# Fitting an antibody to a Salinicola DUF968 protein

How does an antibody satisfy charged, polar and oily groups all at once? That was the problem posed by this site on a DUF968 domain-containing protein from Salinicola. Its helices and an adjoining loop set acids and amides, which need partners when they give up water, beside leucines and aromatic rings.

The target sequence: MKRTALKRKTALTARQPMRRKSPRKREASPKPRKTDPRFRSPAYLRWVRSMPCCVCLQDATDAHHVIGLGWGLSGMGMTAPDSFAMPACRECHGDIHRDPELQRHQSDWLLQIIGYGLRQFPAGPIHDALIEARTFVMSKWEGSQ

The starting antibody Fv: VH: EVQLVESGGGLIQPGGSLRLSCAASGITISSYAMTWVRQAPGKGLEWVSVINRYGKTKYADSVKGRFTISRDNSKNTLYLQMSSLRAEDTAVYYCAREIPQHAFDVWGQGTTVTVSS VL: DIQLTQSPSFLSASVGDRVTITCRASQGIYTSLAWYQQKPGKAPNLLIYAAYRLESGVPSRFSGSGSGTEFTLTISSLQPEDFATYYCQQSQQYPFTFGQGTKLEIK

This is the structural model for those sequences.
């Protein structure tokens, strides 16, 4: 049976070129992980919610994690890493989930918020995660409008 | 083809009122933030006001309390109600569509407001 | 409010020249910057948004660069139809603001 996830129970694969993210490095294995390896930071998300909504520039209330771009960052009941969150007010957050056309703009919004985040968190685990996220988003962003 | 067409400009005395209209075709204006930008004769561009998808508004300080942006979704039309007009409000008034990256990709041709005794 | 200062205010150049116009923001705006071209008697026309992205239908000789507080618009080989006034616009926060403009004249 295919995993279809869900929130949806999908097969093991995310549908994106990165599904072969060199898992060939899954060498002789270290001990199994006991927790989600994805970057999670309540402090970062709290700061994201203090920024203007990426869609309407009114006060945000939510940290929206990137969806719907085929990047393979969400699925199997897990959201994208917290470094891929962007500020949204409640209304705009709902619209991003419902509107694929609006979802196309998430890469630009991510590059903007990550840029501010690198200045707000000039060193440490948040900064390192944001550098990694920026590199990832830039690899997808290249004129894909 | 997306088009924005402004109307309602004219000559008005100081202290007067005027309503500008911006009729849209090829887009549904309630799906976008819609904006008024003005340009005084021989001068640069000045942002005036915005109404977002949910009807929330912002105004430049120079027009706050005197101008009201609104829309009628059934007519696909944006409005700018101007009151207590002053000589410095003399300008060409453009309506524009704001894209999600907060630039203006579609502009009308403009309508001229002249405030003079 | 975020002030944008363009330089130069006036620029005279020949067809075929490479032209660079700069925009400086009074505070960091990351990539929240757009460039417009305006010809006499016409509405502005979007050239570049998000500092780098070329608007659909704009000739590839136009490009944008920069982030933070310093931005440039470059025309790689000036054409006669590029005679116009150019404006930058920030969108980091309301109220949105424009640069004072750069008038490009053909020698």
């Amino acid at each position: 049976m295919k995993r279809t996830a869900l929130k949806r129970k999908t097969a093991l694969t995310a549908r994106q070129p990165m599904r072969r993210k060199s898992p060939r490095k899954r060498e002789a294995s270290p001990k199994p992980r006991k927790t989600d390896p994805r970057f999670r930071s309540p402090a970062y998300l709290r700061w994201v919610r203090s920024m203007p909504c990426c869609v309407c520039l009114q006060d945000a209330t939510d940290a929206h994690h990137v969806i719907g771009l085929g990047w393979g960052l969400s699925g199997m009941g897990m959201t994208a890493p917290d470094s891929f969150a962007m500020p949204a007010c409640r209304e705009c957050h709902g619209d991003i989930h419902r509107d694929p056309e609006l979802q196309r703009h998430q890469s630009d919004w991510l590059l903007q918020i990550i840029g501010y985040g690198l200045r707000q968190f000039p060193a440490g685990p948040i900064h390192d995660a944001l550098i990694e996220a920026r590199t990832f988003v830039m690899s997808k962003w290249e004129g894909s409008q | 083809e997306v088009q924005l067409v402004e109307s309602g400009g004219g000559l008005i005395q100081p202290g007067g009122s005027l309503r500008l209209s911006c009729a849209a075709s090829g887009i549904t204006i309630s799906s976008y933030a819609m904006t008024w930008v003005r340009q005084a004769p021989g001068k640069g561009l000045e942002w005036v006001s915005v109404i977002n998808r949910y009807g929330k508004t912002k105004y430049a300080d120079s027009v706050k309390g005197r101008f009201t942006i609104s829309r009628d979704n059934s007519k696909n039309t944006l409005y700018l109600q101007m009151s207590s007009l002053r000589a410095e409000d003399t300008a060409v008034y453009y309506c524009a569509r704001e894209i999600p990256q907060h630039a203006f990709d579609v502009w009308g041709q403009g309508t001229t407001v002249t405030v003079s005794s | 409010d975020i002030q944008l200062t363009q330089s130069p205010s006036f620029l005279s150049a020949s067809v075929g020249d490479r032209v660079t116009i700069t925009c400086r923001a009074s505070q960091g705006i990351y990539t929240s910057l757009a460039w417009y071209q305006q010809k006499p008697g016409k509405a502005p026309n979007l050239l570049i948004y998000a500092a780098y992205r070329l608007e659909s239908g704009v000739p590839s000789r136009f490009s944008g660069s920069g982030s933070g507080t310093e931005f440039t618009l470059t025309i790689s080989s000036l054409q006669p139809e590029d005679f116009a006034t150019y404006y930058c616009q920030q969108s980091q926060q309301y109220p949105f603001t424009f640069g004072q403009g750069t008038k490009l004249e053909i020698k």

Every structure and outcome here came from computation, with nothing measured experimentally. Numbering runs sequentially along each chain. Antibody residues are marked heavy or light, and unmarked residues belong to the target.

At the start, heavy Arg53 and Tyr54 met Asp95, while the third heavy loop reached from His105 and Trp109 to Cys54. The light chain touched Leu57, Trp141 and the helix running from Asp108 to Tyr116. Each step made substitutions in the current lead, initially this design, and was compared with it.

## Step 1: heavy P100D + light Y30F

Heavy P100D + light Y30F came out far behind in the prediction. Heavy Pro100 had rested against His105 and Trp109, with a backbone hydrogen bond to the latter, and light Tyr30 had bonded to the Leu111 backbone. The variant could not be placed reliably. Putting a charge against those rings may have hurt, as may removing the tyrosine hydroxyl.

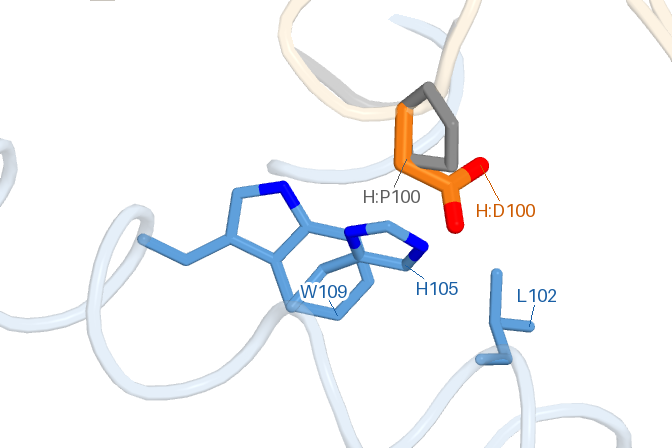
Heavy P100D overlaid on the earlier pose, with the old side chain gray, the new one orange, and target Leu102, His105 and Trp109 blue. Each close-up shows one of several predicted models, with close polar atoms joined by dashes; the text counts only contacts that most of the models share.

## Step 2: light G28S + S32R

Light G28S + S32R scored below the starting design. Light Gly28 had only grazed Tyr116 and Arg119, whereas light Ser32 had hydrogen-bonded to Gln112. Arginine was perhaps too long for the serine's place, but without a trustworthy pose that remained a guess.

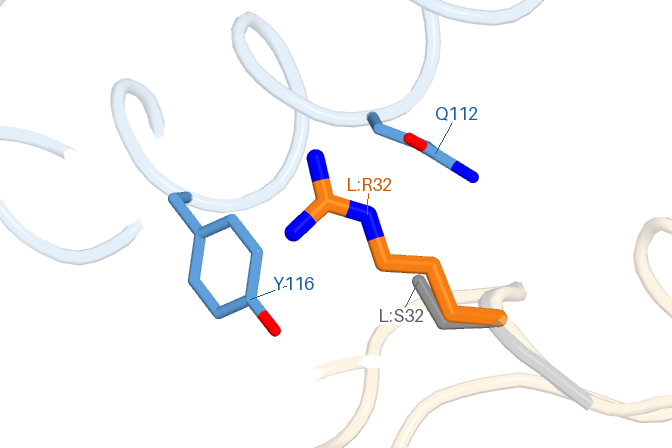
Light S32R overlaid on the earlier pose, beside target Gln112 and Tyr116.

## Step 3: heavy Y54H + light Y52F

With heavy Y54H + light Y52F, the design came out far ahead and became the current lead. Heavy His54 kept the tyrosine's hydrogen bond to Asp95 and its packing against Glu91, but gave up the Glu91 backbone bond and the Cys92 contact. Light Phe52 merely brushed Trp141, where tyrosine had packed. The pose shifted, and light Tyr30 stopped packing against Leu111. These thinner contacts did not explain the gain.

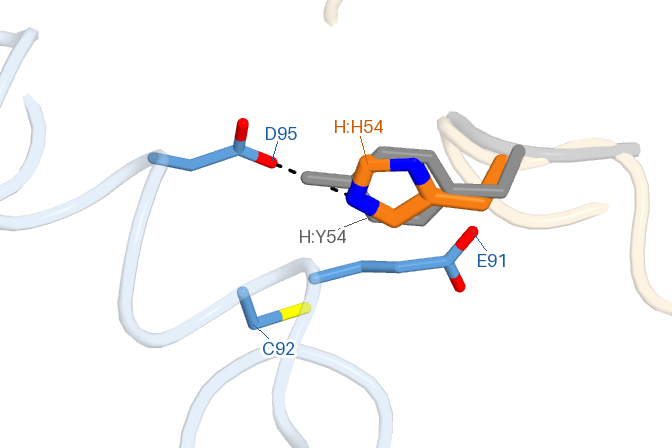
Heavy Y54H with target Glu91, Cys92 and Asp95.

## Step 4: heavy R53S + P100S + light S32G + F52Y

The prediction put heavy R53S + P100S + light S32G + F52Y far behind, with no dependable pose. Gone were the arginine that paired with Asp95, the proline against His105 and Trp109, and the hydroxyl beside Gln112, while tyrosine returned near Trp141. Any of these could have contributed.

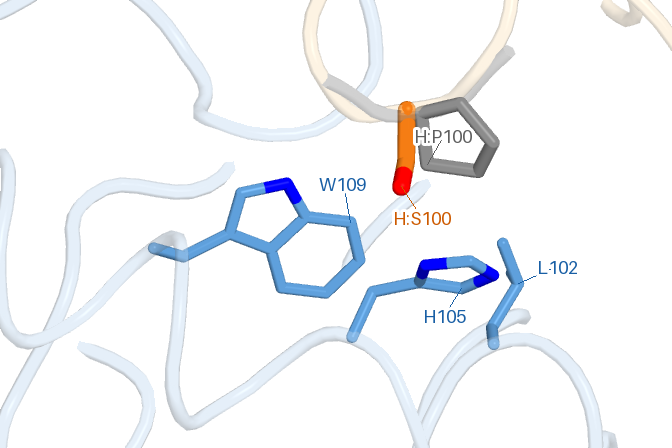
Heavy P100S overlaid on the earlier pose, near target Leu102, His105 and Trp109.

## Step 5: light S32N + L54I

Light S32N + L54I scored about level, so the current lead stayed. In a shifted pose, light Asn32 kept a hydrogen bond to Gln112 and also reached Tyr116. Light position 54 made no lasting contact before or after. The added bond may only have repaid the cost of taking an amide out of water.

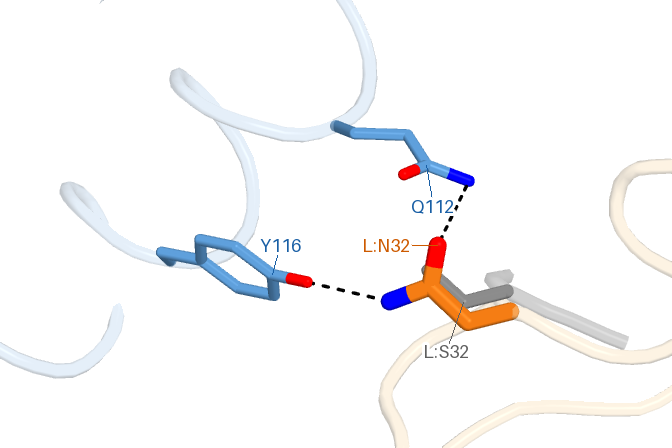
Light S32N with target Gln112 and Tyr116.

## Step 6: heavy N52Q + light S32Y + F52L + F96L

Heavy N52Q + light S32Y + F52L + F96L scored far below the current lead. Heavy Gln52 gained a bond to the Cys56 backbone, but light Tyr32 traded hydrogen bonding to Gln112 for packing against it and Tyr116. Light Leu52 lost touch with Trp141, and light Leu96 scarcely reached Leu57.

As the pose moved, heavy Gln101 lost its bond to Asp108, light Thr31 its bond to Gln112, and light Arg53 its contact with Trp141. Those losses plausibly outweighed the new packing.

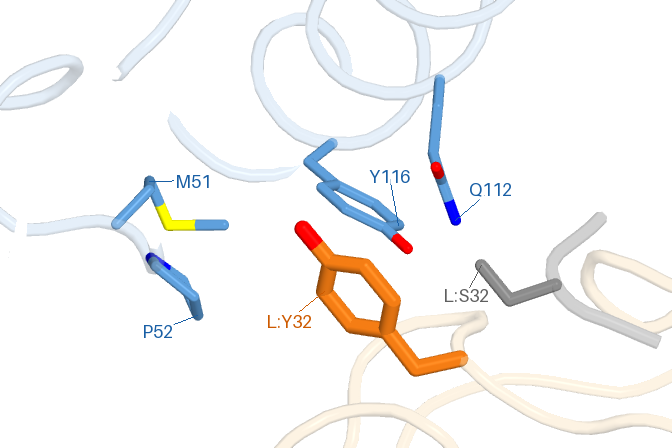
Light S32Y with target Met51, Pro52, Gln112 and Tyr116.

## Step 7: heavy H102Y + light T31V

Next came heavy H102Y + light T31V, which fell far behind in the prediction. Heavy Tyr102 still bonded to the Cys54 backbone and touched Leu57, but leaned on Cys54 in place of Val55. Light Val31 lost the threonine's hydrogen bond to Gln112. Either the larger ring or the missing bond could have been responsible.

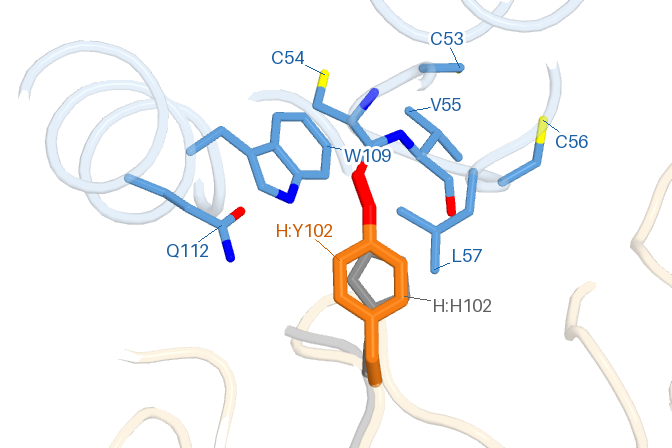
Heavy H102Y with target Cys53 through Leu57, Trp109 and Gln112.

## Step 8: heavy Q101W + light Y94S

Heavy Q101W + light Y94S scored far below the current lead and gave no reliable pose. Heavy Gln101 had hydrogen-bonded to His105 and Asp108, and light Tyr94 had covered Leu57. The pair probably crowded a polar spot, uncovered an oily one, or both.

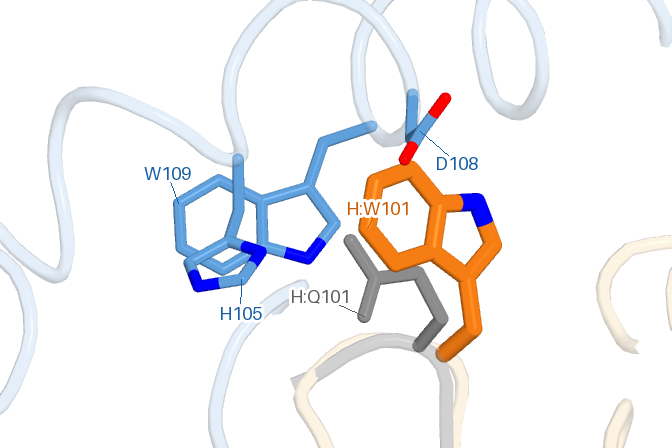
Heavy Q101W overlaid on the earlier pose, beside target His105, Asp108 and Trp109.

## Step 9: heavy Q101S + light Q92N

Heavy Q101S + light Q92N came out ahead, and both substitutions were carried forward. Heavy Ser101 preserved the bonds to His105 and Asp108 and also engaged His105 through its backbone. Light Asn92 bonded to Gln112 and Tyr116, where glutamine had by then only skimmed Tyr116.

The neighbors gained too: heavy Ile99 met His105, heavy Pro100 met Leu102, and light Ala50 met Asp108. Shorter polar side chains apparently let the surfaces settle closer.

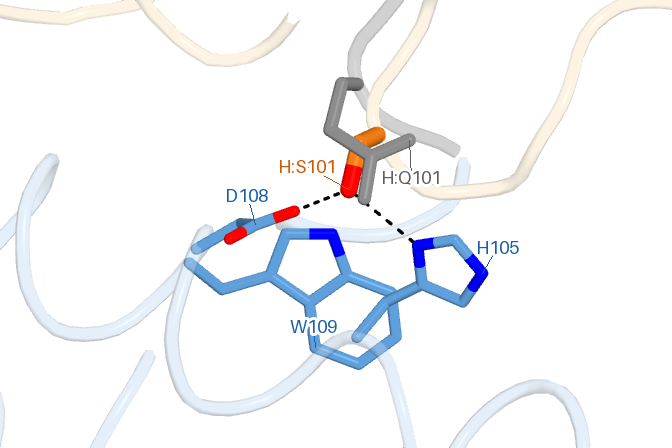
Heavy Q101S with target His105, Asp108 and Trp109.

## Step 10: heavy S101F + light S91N

The prediction placed heavy S101F + light S91N far behind. Heavy Phe101 still touched Asp108, but the serine's hydrogen bonds vanished. The pose shifted, parting heavy Ile99 from His105 and costing heavy Pro100 its Leu102 contact and Trp109 bond. Light position 91 stayed at the fringe of Leu57, so the ring seemed the likelier cause.

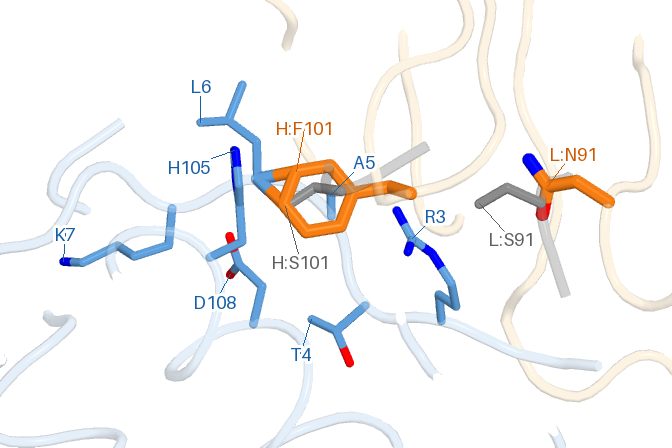
Heavy S101F + light S91N with target Arg3 through Lys7, His105 and Asp108.

## Step 11: heavy Y32S + light Y30Q + T31I + S91G

Heavy Y32S + light Y30Q + T31I + S91G scored above the current lead and replaced it. Light Gln30 lay along Gln112 and Gly115, as tyrosine had, and exchanged Leu111 for Tyr116. Light Ile31 picked up Leu111 and Asp108 while keeping its backbone bond to Gln112, which the light Ile29 backbone now also engaged.

Heavy position 32 still made no steady contact, and light Gly91 only brushed Leu57. A better-seated first light loop was thus a reasonable reading, though no substitution was tested alone.

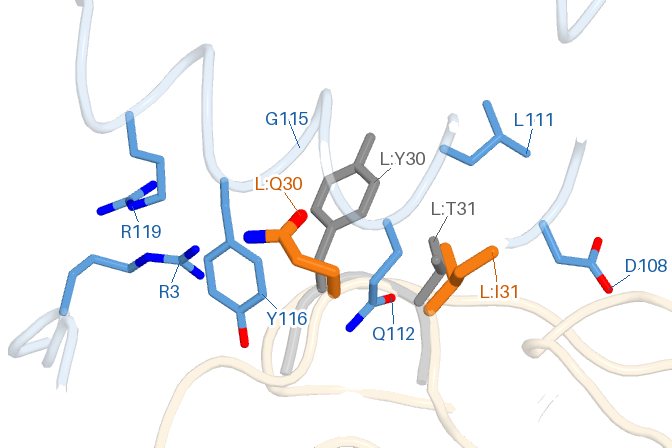
Light Y30Q + T31I with target residues including Asp108, Leu111, Gln112, Gly115 and Tyr116.

## Step 12: heavy K56S + S101E

Heavy K56S + S101E left the prediction essentially unchanged and was not kept. Heavy Glu101 held on to His105 but lost the bond to Asp108, bringing like charges together. Heavy Ile99 slipped off His105, and light Ile31 off Asp108. Heavy Ser56 bonded to Gln58, which lysine had hardly reached, and that perhaps compensated.

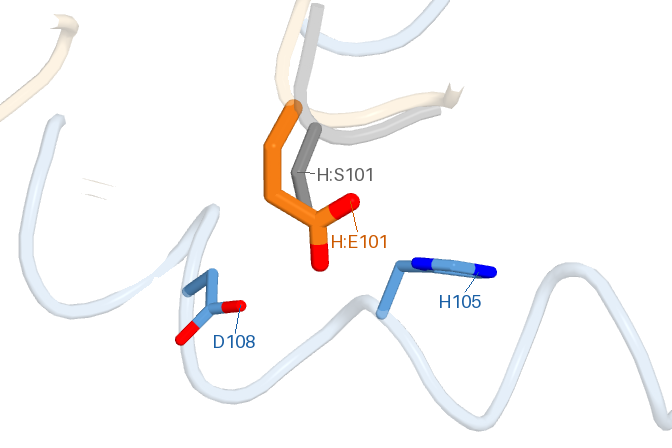
Heavy S101E with target His105 and Asp108.

## Step 13: heavy H54Y + P100F + light G28Q + N92F

Heavy H54Y + P100F + light G28Q + N92F came out behind. Heavy Tyr54 recovered its original contacts, heavy Phe100 packed against Val55 in place of Trp109, and light Gln28 added packing against Tyr116 and Arg119.

But light Phe92, though touching Tyr116, gave up the bonds to it and Gln112. The shifted pose also broke a salt bridge from heavy Arg53 to Asp99 and loosened heavy Ile99 and Ser101. Added bulk seemingly did not repay these losses.

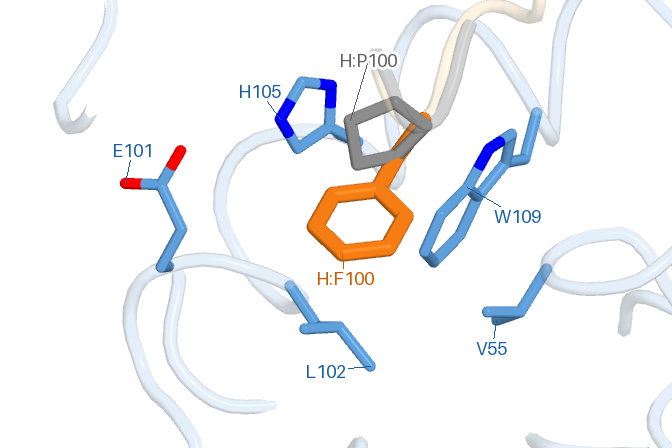
Heavy P100F, with the old binder overlaid on the new pose, near target Val55, Glu101, Leu102, His105 and Trp109.

## Step 14: heavy N52D + light S32A

Heavy N52D + light S32A roughly tied with the current lead, which stayed. Light Ala32 lost the side-chain bond to Gln112 but kept the backbone one, suggesting that the hydroxyl was dispensable here. Heavy Asp52 remained marginal near Cys56, while heavy Lys56 gained a possibly offsetting salt bridge to Glu91.

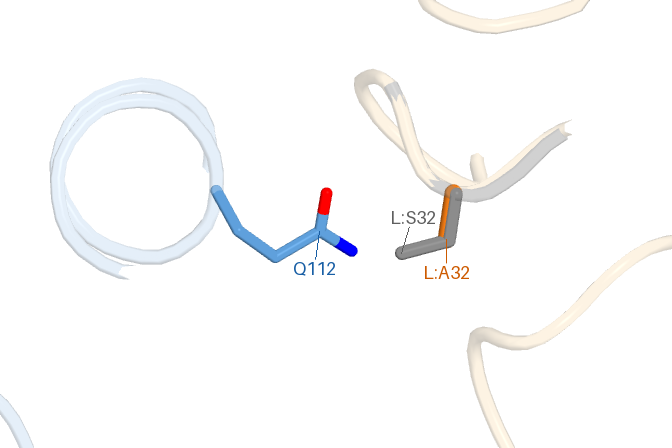
Light S32A with target Gln112.

## Step 15: heavy H102G + light Q30Y + F52Y + N92Q

With heavy H102G + light Q30Y + F52Y + N92Q, the design scored far below the current lead. The light reversions preserved most local contacts, although light Tyr30 did not pack against Gln112. Heavy Gly102, however, lost the histidine's hold on Cys54, Val55 and Leu57. Nearby, heavy Ser101 lost its hydrogen bonds and heavy Ile99 its packing, suggesting that the histidine had braced the loop.

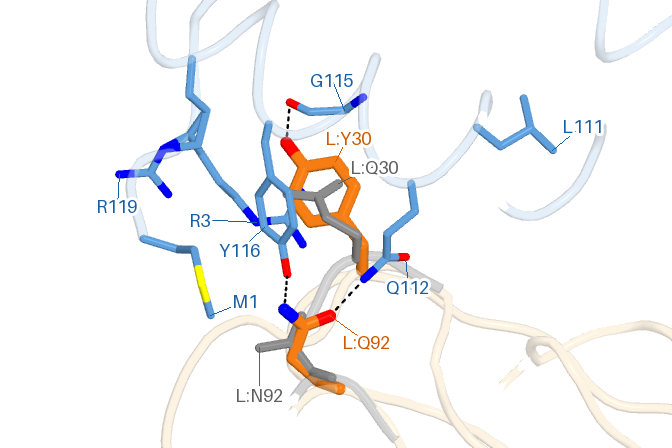
Light Q30Y + N92Q with target residues including Leu111, Gln112, Gly115 and Tyr116.

## Step 16: heavy K56N + light F96I

Heavy K56N + light F96I came out about even and was set aside. Heavy Asn56 settled against Gln58, which lysine had only grazed, while light Ile96 lost the phenylalanine's contact with Leu57. The effects may have cancelled, or both may have been small.

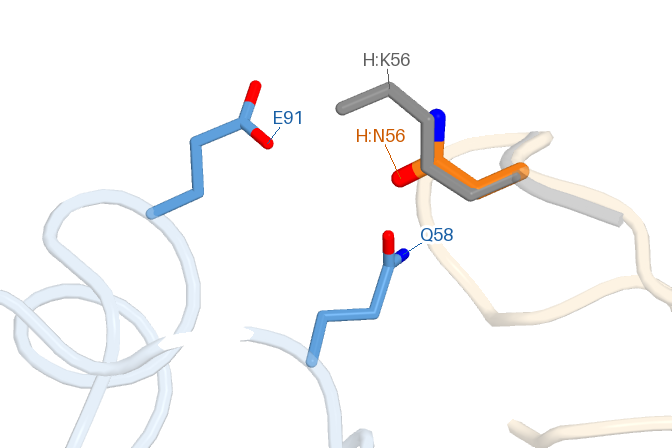
Heavy K56N with target Gln58 and Glu91.

## The final design and what the predictions favored

The best design came from step 11 and scored far above the start, with a confidently predicted interface. It carried heavy Y32S + Y54H + Q101S and light Y30Q + T31I + Y52F + S91G + Q92N.

Its sequence: VH: EVQLVESGGGLIQPGGSLRLSCAASGITISSSAMTWVRQAPGKGLEWVSVINRHGKTKYADSVKGRFTISRDNSKNTLYLQMSSLRAEDTAVYYCAREIPSHAFDVWGQGTTVTVSS VL: DIQLTQSPSFLSASVGDRVTITCRASQGIQISLAWYQQKPGKAPNLLIYAAFRLESGVPSRFSGSGSGTEFTLTISSLQPEDFATYYCQQGNQYPFTFGQGTKLEIK

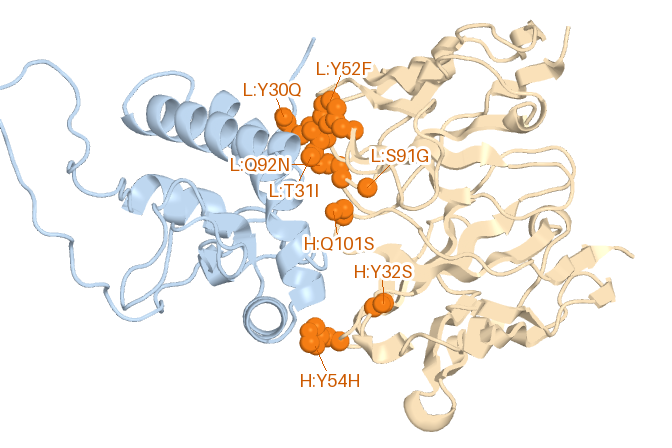
The whole final complex, with the target pale blue, the binder pale orange, and side chains changed from the start as orange spheres.

So what did this target want? Because substitutions always came in groups, each preference was an inference. In the third heavy loop, the predictions favored heavy Pro100 against Leu102, His105 and Trp109, a polar residue such as serine at heavy 101 for His105 and Asp108, and heavy His102 against Cys54, Val55 and Leu57. At the acidic patch, they favored a positive heavy Arg53 for Asp95 and Asp99, beside a hydrogen-bonding heavy His54.

On the light chain, they favored surrounding Gln112 with bonds from the first loop's backbone and the short amide of light Asn92, with light Gln30 and Ile31 lying along the helix. Light Arg53 paired with Asp108, and the rings of light Phe52 and Tyr94 covered Trp141 and Leu57, respectively. Heavy 56 and light 96 appeared more forgiving.

The predictions disfavored designs that replaced heavy Pro100 or His102, put an aromatic ring at heavy 101 or light 92, or put a bulky residue at light 32. They favored compact polar side chains where the helix offered hydrogen bonds, with nonpolar packing around them.